# Replacements in an antibody Fv against PSPTO_4820

The target is UPF0250 protein PSPTO_4820 from Pseudomonas syringae pv. tomato.

Target sequence: MTDTDIKSHKIEFPCVDYPIKVIGDTSAGFTAAVMEVLEKHAQVDAKTLAERQSSNGKYTTVQLHIIATSEDQLRDINSALRATGFVHMVL

Starting heavy chain (HC) and light chain (LC), each numbered sequentially: VH: QVQLVQSGAEVKKPGSSVKVSCKASGYTFTSYDLSWVRQAPGQGLEWIGGIQVHIGYANYNAKFQGRVTITVDKSTTTAYMELSSLRSEDTAVYFCARLYFEEEYFFHDVWGQGTTVTVSS VL: DIQMTQSPSSLSASVGDRVTITCKASQSIYDDLAWYQQKPGKAPKFLIYAASILGSGVPDRFSGSGSGTDFTLTISSLQPEDFATYFCQQFRSLPYTFGQGTKLEIK

All structures and binding changes here are computed predictions, not measurements.

## HC Y57T + LC D32E

HC Y57, in CDR-H2, lies against target helix residues R75, N78, S79 and R82. LC D32, in CDR-L1, forms a salt bridge with target K58 and a hydrogen bond with target Y59. Does HC Y57T + LC D32E leave predicted binding better or worse than the start?

Prediction: Far worse. The mutant cannot be placed reliably on the target, so its contacts are unknown and neither replacement can be singled out. The starting design remains the current lead.

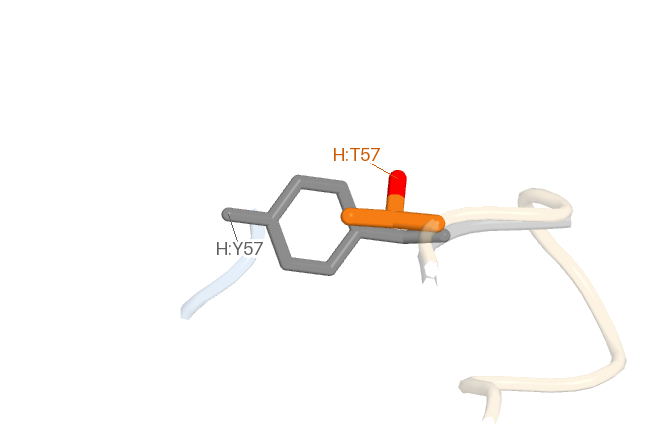
HC Y57T, with the old binder laid onto the new pose: the old side chain is gray, the new one orange, and no target residue (blue in close-ups) is near enough to draw. These views use one predicted model apiece and draw its polar contacts as dashes; a bond that most other predictions lack is treated as absent in the text.

## HC H54E + HC I55M

In CDR-H2, HC H54 touches target K7 and hydrogen-bonds to target Y18. HC I55 rests on target L74 and R75, its backbone bonding to the latter. True or false: HC H54E + HC I55M is expected to weaken binding.

Prediction: True, by a wide margin, and the pair is dropped. No dependable pose emerges, so contacts cannot show whether the new negative charge, the more flexible methionine or both are responsible.

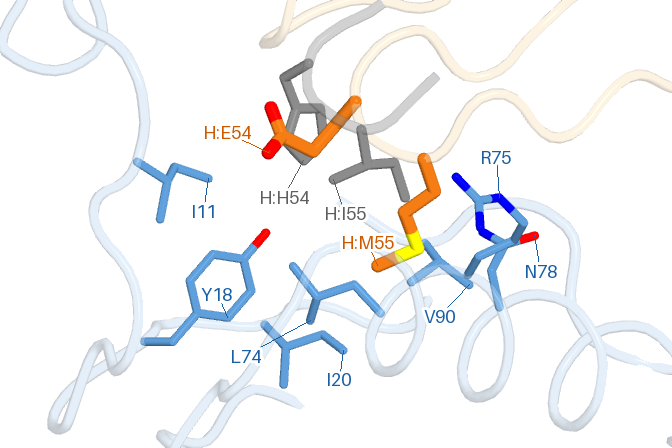
HC H54E + HC I55M with target I11, Y18, L74, R75 and N78.

## HC Y57H + HC F101L

HC Y57 covers the target helix, while HC F101, in CDR-H3, meets the hydrophobic target strand residues I23, M89 and L91. True or false: compared with the current lead, HC Y57H + HC F101L changes modelled binding very little.

Prediction: False; binding deteriorates, and the lead stands. HC H57 hydrogen-bonds to target N78 and touches S79, but no longer lies against R75 or R82. HC L101 retains only target M89. Both side chains are smaller, so lost surface coverage at either site or both is the likely cost.

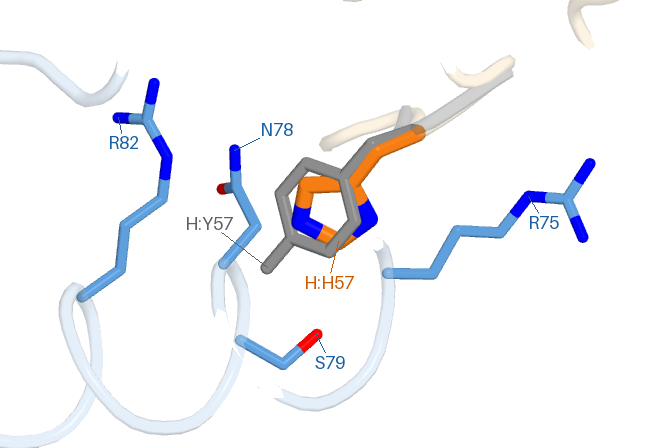
HC Y57H with target R75, N78, S79 and R82.

## HC Y57F

HC Y57F removes only the hydroxyl from the ring that meets target R75, N78, S79 and R82. Is this mutant expected to hold onto the target as well as before?

Prediction: Yes, about as well, and the lead keeps its tyrosine. Phenylalanine covers the same helix residues, suggesting that the aromatic ring does most of the work here.

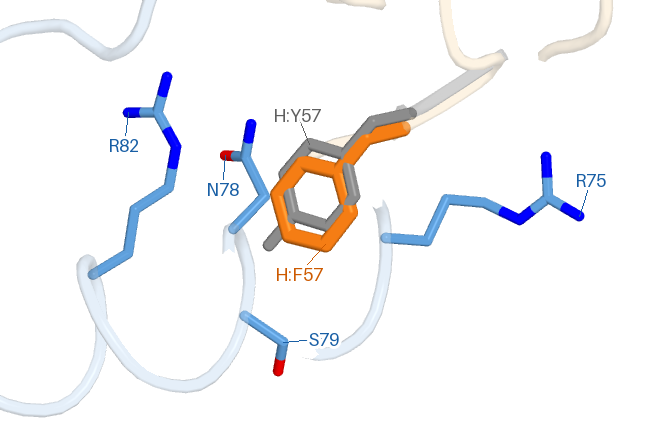
HC Y57F with target R75, N78, S79 and R82.

## LC D31W + LC F91Q

LC D31, in CDR-L1, forms a salt bridge with target K58, and LC F91, in CDR-L3, only grazes target H88. Does LC D31W + LC F91Q make computed binding better or worse?

Prediction: Neither; binding looks about equal, and the pair is not kept. LC W31 trades the salt bridge for contact with target loop residue N56, while LC Q91 stays at the fringe of target H88. Elsewhere, HC E104 loses its salt bridge to target R52 and HC T30 gains contact with target H9. Gains and losses may cancel.

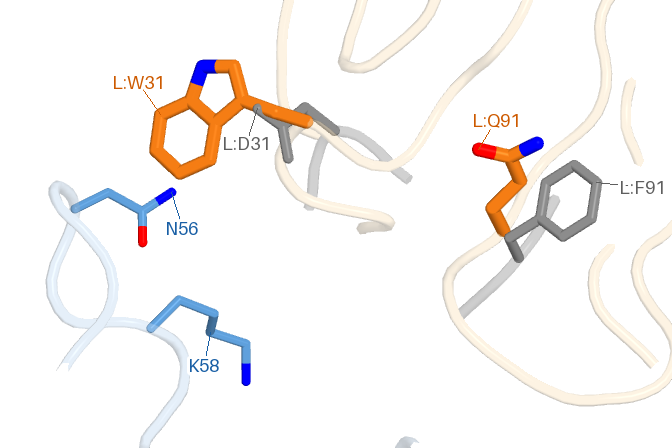
LC D31W + LC F91Q with target N56 and K58.

## HC H54N

HC H54N puts a small neutral amide in place of the histidine that touches target K7 and bonds to target Y18. True or false: this makes a weaker predicted binder.

Prediction: False, it becomes slightly stronger and is now the current lead. HC N54 keeps the hydrogen bond to target Y18 without leaning on K7, and nearby HC Q52 gains a hydrogen bond to target N78. A compact polar group seems sufficient at this position.

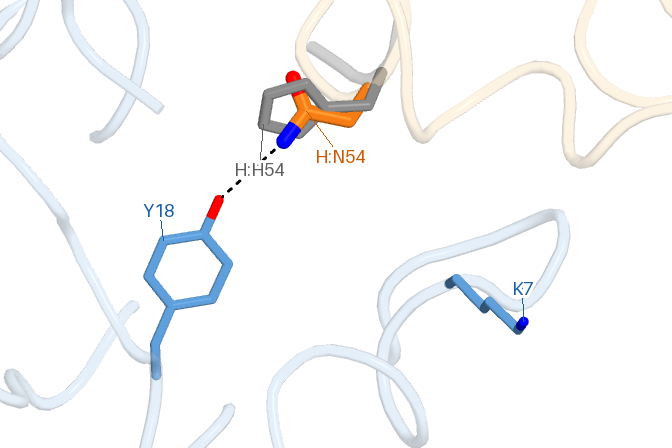
HC H54N with target K7 and Y18.

## HC T28I + LC L94E

In the current lead, HC T28 of CDR-H1 only brushes target K7, and LC L94 of CDR-L3 hardly reaches target R82. Is the HC T28I + LC L94E mutant predicted to hold on as well as before?

Prediction: Yes, and even better, so both replacements carry forward. LC E94 forms a salt bridge with target R82, while HC I28 merely skims target I6 and H9. The gain comes despite LC D31 and LC D32 losing their salt bridges to target K58. Giving the arginine an acidic partner is the most plausible cause, although neither replacement is tested alone.

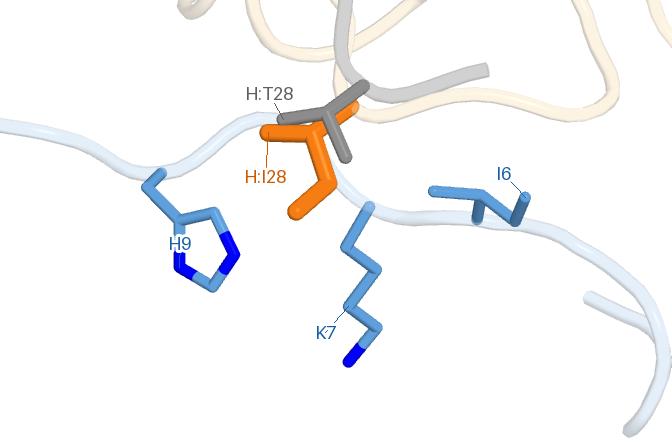
HC T28I with target I6, K7 and H9.

## HC G56S + HC F101Y

HC G56, in CDR-H2, makes only glancing contact with target R75, and HC F101 now rests on target L91. Does HC G56S + HC F101Y leave predicted binding better or worse than the current lead?

Prediction: Slightly better, and this mutant takes the lead. HC S56 sits just within reach of target E71 and R75, HC Y101 stays on target L91, and HC Y57 gains a hydrogen bond to target S79. Serine is less flexible than glycine and may steady the loop, but this pair alone cannot assign the credit.

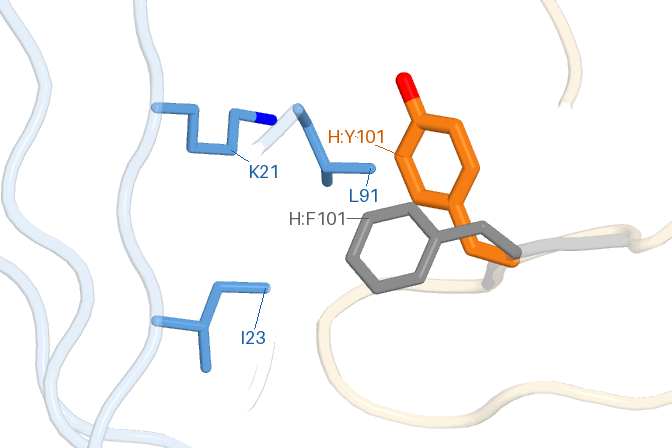
HC F101Y with target K21, I23 and L91.

## LC Y30Q + LC R92F

LC Y30, in CDR-L1, lies against target K58 and Y59. LC R92, in CDR-L3, forms a salt bridge with target D25 and bonds through its backbone to target H88. True or false: LC Y30Q + LC R92F is expected to weaken binding.

Prediction: True, it becomes far weaker, and neither replacement is kept. LC F92 preserves the backbone bond but has no charge to offer target D25. LC Q30 still meets target K58 but not Y59, and HC E103 loses its salt bridge to target R52. Lost charge pairing and lost aromatic contact could each contribute.

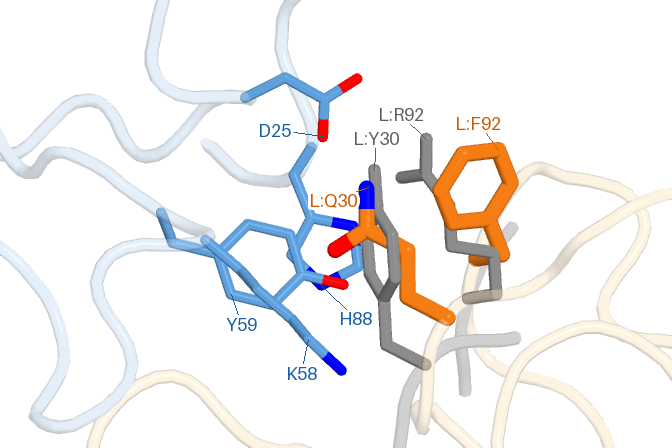
LC Y30Q + LC R92F with target D25, K58, Y59 and H88.

## HC Y57F in the current lead

HC Y57 now hydrogen-bonds to target S79 as well as covering the helix. True or false: in this setting, HC Y57F changes computed binding very little.

Prediction: True, so the lead is unchanged. The hydrogen bond disappears, yet the ring still spans target R75, N78, S79 and R82. The hydroxyl appears dispensable even when it has a partner.

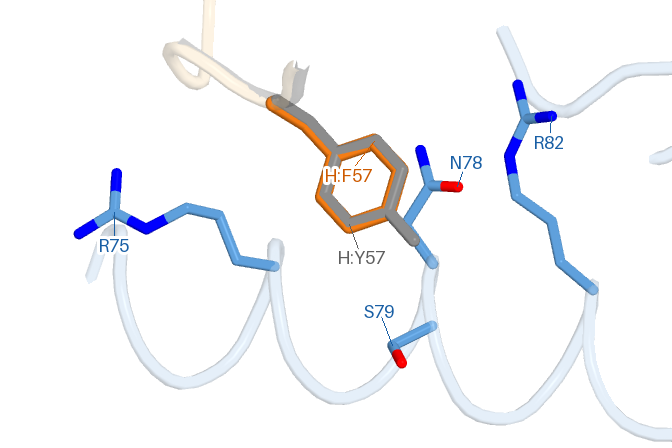
HC Y57F beside target R75, N78, S79 and R82.

## LC F91Q

LC F91 makes only marginal contact with target H88. With LC F91Q now made on its own, is the mutant expected to hold onto the target as well as the current lead?

Prediction: Yes, and even better; it becomes the lead. LC Q91 is just as marginal, so its own contacts do not explain the gain. The effect may be indirect, since LC R92 gains a hydrogen bond to target Y59 and HC Y101 takes over contact with target M89 from HC F106. The earlier even result could reflect either the accompanying LC D31W or the different background.

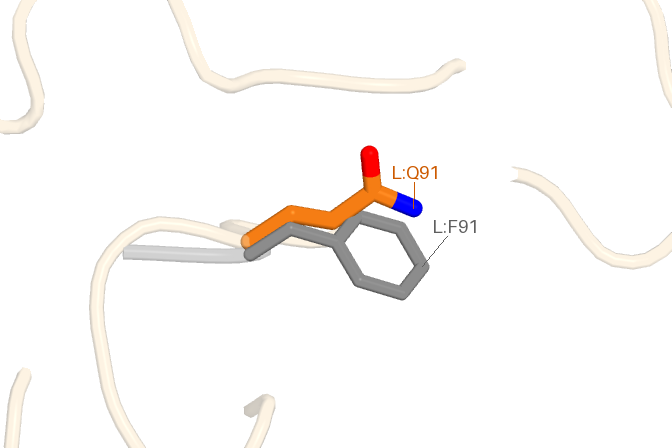
LC F91Q, with no target residue near enough to draw.

## HC Y57T

HC Y57 spans target R75, N78, S79 and R82 and bonds to S79. HC Y57T, this time alone, swaps its ring for a short branched side chain. Is modelled binding better or worse?

Prediction: Worse, and tyrosine stays. HC T57 reaches only target R75, while HC N54 loses its bond to target Y18 and HC I55 its packing against target R75. With phenylalanine tolerated, this suggests that the helix needs a broad ring, which may also help seat the rest of CDR-H2.

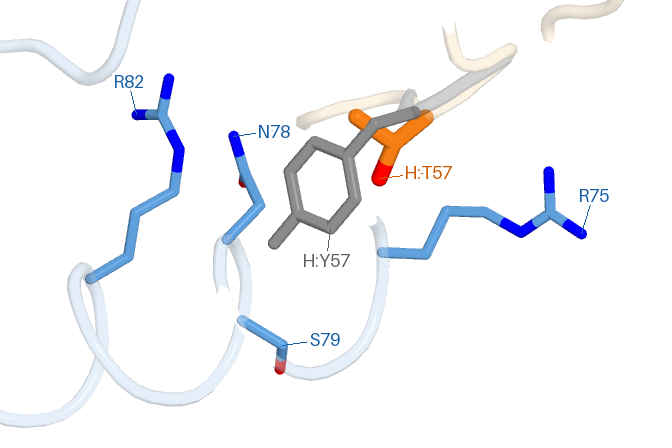
HC Y57T with target R75, N78, S79 and R82.

## HC Y101F + LC Q91N

HC Y101 rests on target M89 and L91, and LC Q91 grazes target H88. True or false: HC Y101F + LC Q91N makes a weaker predicted binder.

Prediction: False; binding barely shifts, and the lead stands. HC F101 covers the same hydrophobic residues, and LC N91 remains at the edge of target H88. The ring at HC 101 probably matters more than its hydroxyl, and a shorter amide seems acceptable at LC 91.

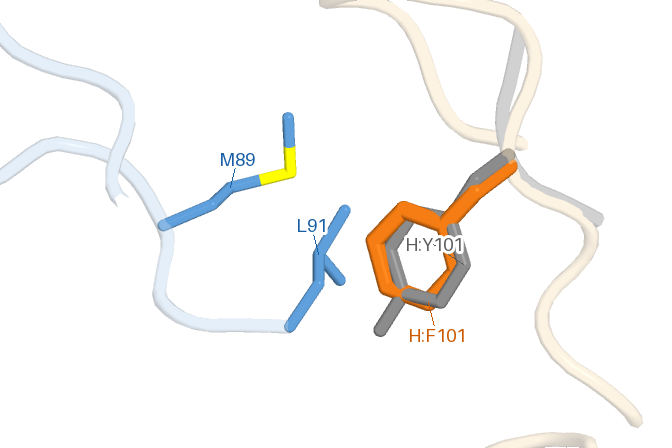
HC Y101F with target M89 and L91.

## HC S56G

HC S56 only brushes target E71 and R75. True or false: restoring glycine with HC S56G changes predicted binding very little.

Prediction: False; binding deteriorates, so serine is retained. HC G56 still skims target R75, and HC E104 loses contact with target I23. The faint contacts at HC 56 explain little, so serine may act by restraining the loop. This reversal also suggests that it contributed to the earlier gain from HC G56S + HC F101Y.

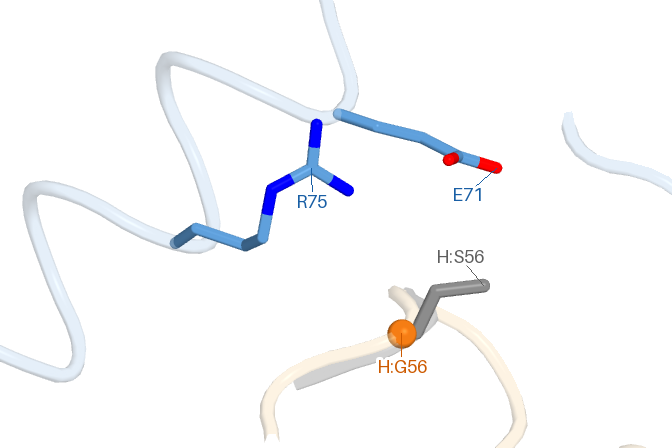
HC S56G with target E71 and R75.

## LC R92K

LC R92 pairs with target D25, hydrogen-bonds to target Y59 and bonds through its backbone to target H88. Is the LC R92K mutant expected to hold on as well as before?

Prediction: Yes, about as well, though arginine stays in the lead. Lysine gives up the bond to target Y59 but keeps the salt bridge and the backbone bond. Positive charge, which phenylalanine lacked, is probably the useful feature.

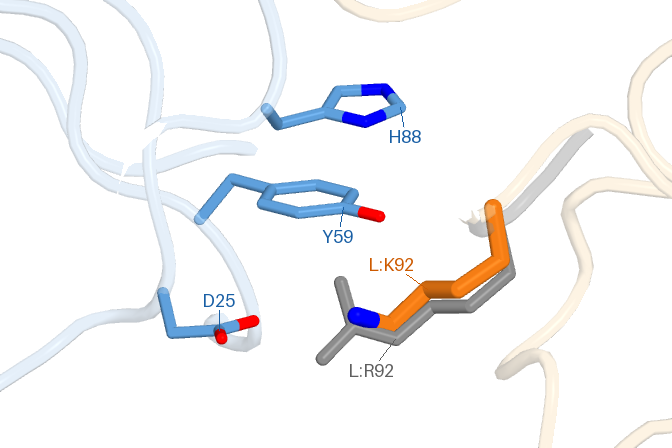
LC R92K with target D25, Y59 and H88.

## LC D31L

LC D31 now has only slight contact with target N56 and K58. Does LC D31L leave computed binding better or worse than the current lead?

Prediction: Neither; it looks about equal, and the replacement is not adopted. LC L31 just reaches target N56. Together with the even result for the mutant carrying tryptophan here, this suggests a tolerant position at the rim of the interface.

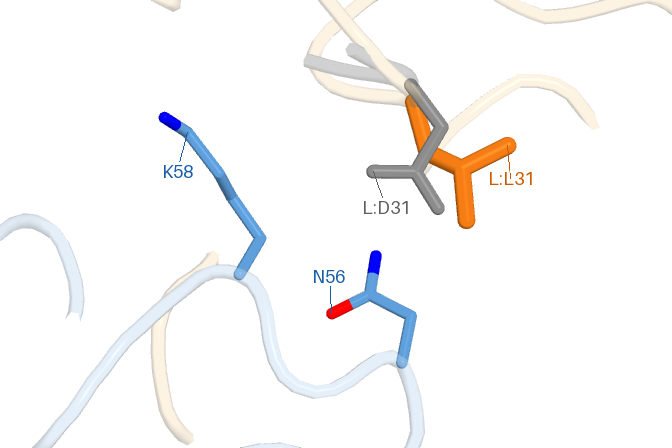
LC D31L with target N56 and K58.

## HC T28I + HC H54N + HC G56S + HC F101Y + LC F91Q + LC L94E

These replacements make up the best design overall. It is predicted to bind far better than the start, with a confidently modelled interface.

Final sequence: VH: QVQLVQSGAEVKKPGSSVKVSCKASGYIFTSYDLSWVRQAPGQGLEWIGGIQVNISYANYNAKFQGRVTITVDKSTTTAYMELSSLRSEDTAVYFCARLYYEEEYFFHDVWGQGTTVTVSS VL: DIQMTQSPSSLSASVGDRVTITCKASQSIYDDLAWYQQKPGKAPKFLIYAASILGSGVPDRFSGSGSGTDFTLTISSLQPEDFATYFCQQQRSEPYTFGQGTKLEIK

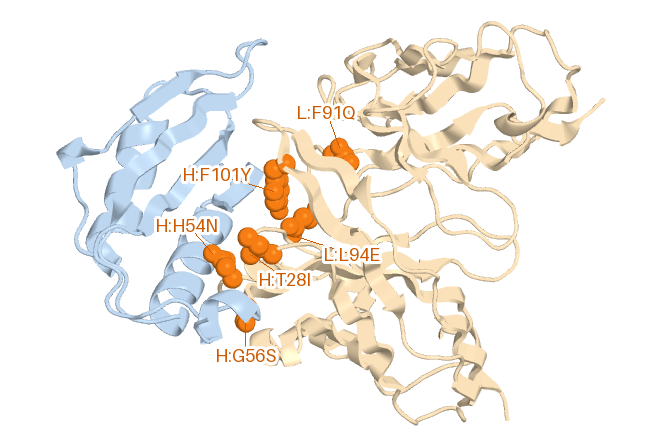
The whole final complex, with the target pale blue, the binder pale orange and side chains that differ from the start as orange spheres.

## What this target wants from a binder

Along the target helix, the predictions favor tyrosine or phenylalanine at HC 57, with serine rather than glycine at HC 56. Beside them, hydrophobic HC I55 meets target L74 and R75, and a small neutral amide at HC 54 bonds to target Y18. On the strands, an aromatic ring at HC 101 covers target M89 and L91, while LC Y30 lies against target K58 and Y59.

The favored design also matches the target's charges. Arginine or lysine at LC 92 pairs with target D25, LC E94 with target R82, HC E103 with target R52, and framework residue HC K74 with target E71, although those HC positions are never varied. An amide is favored over phenylalanine at LC 91, apparently indirectly, and LC 31 looks permissive.

The predictions argue against shrinking HC 57 or returning HC 56 to glycine. They also disfavor mutants carrying HC H54E + HC I55M, LC Y30Q + LC R92F, HC F101L or LC D32E, though each of these replacements appears only in a pair, leaving its individual cost unknown.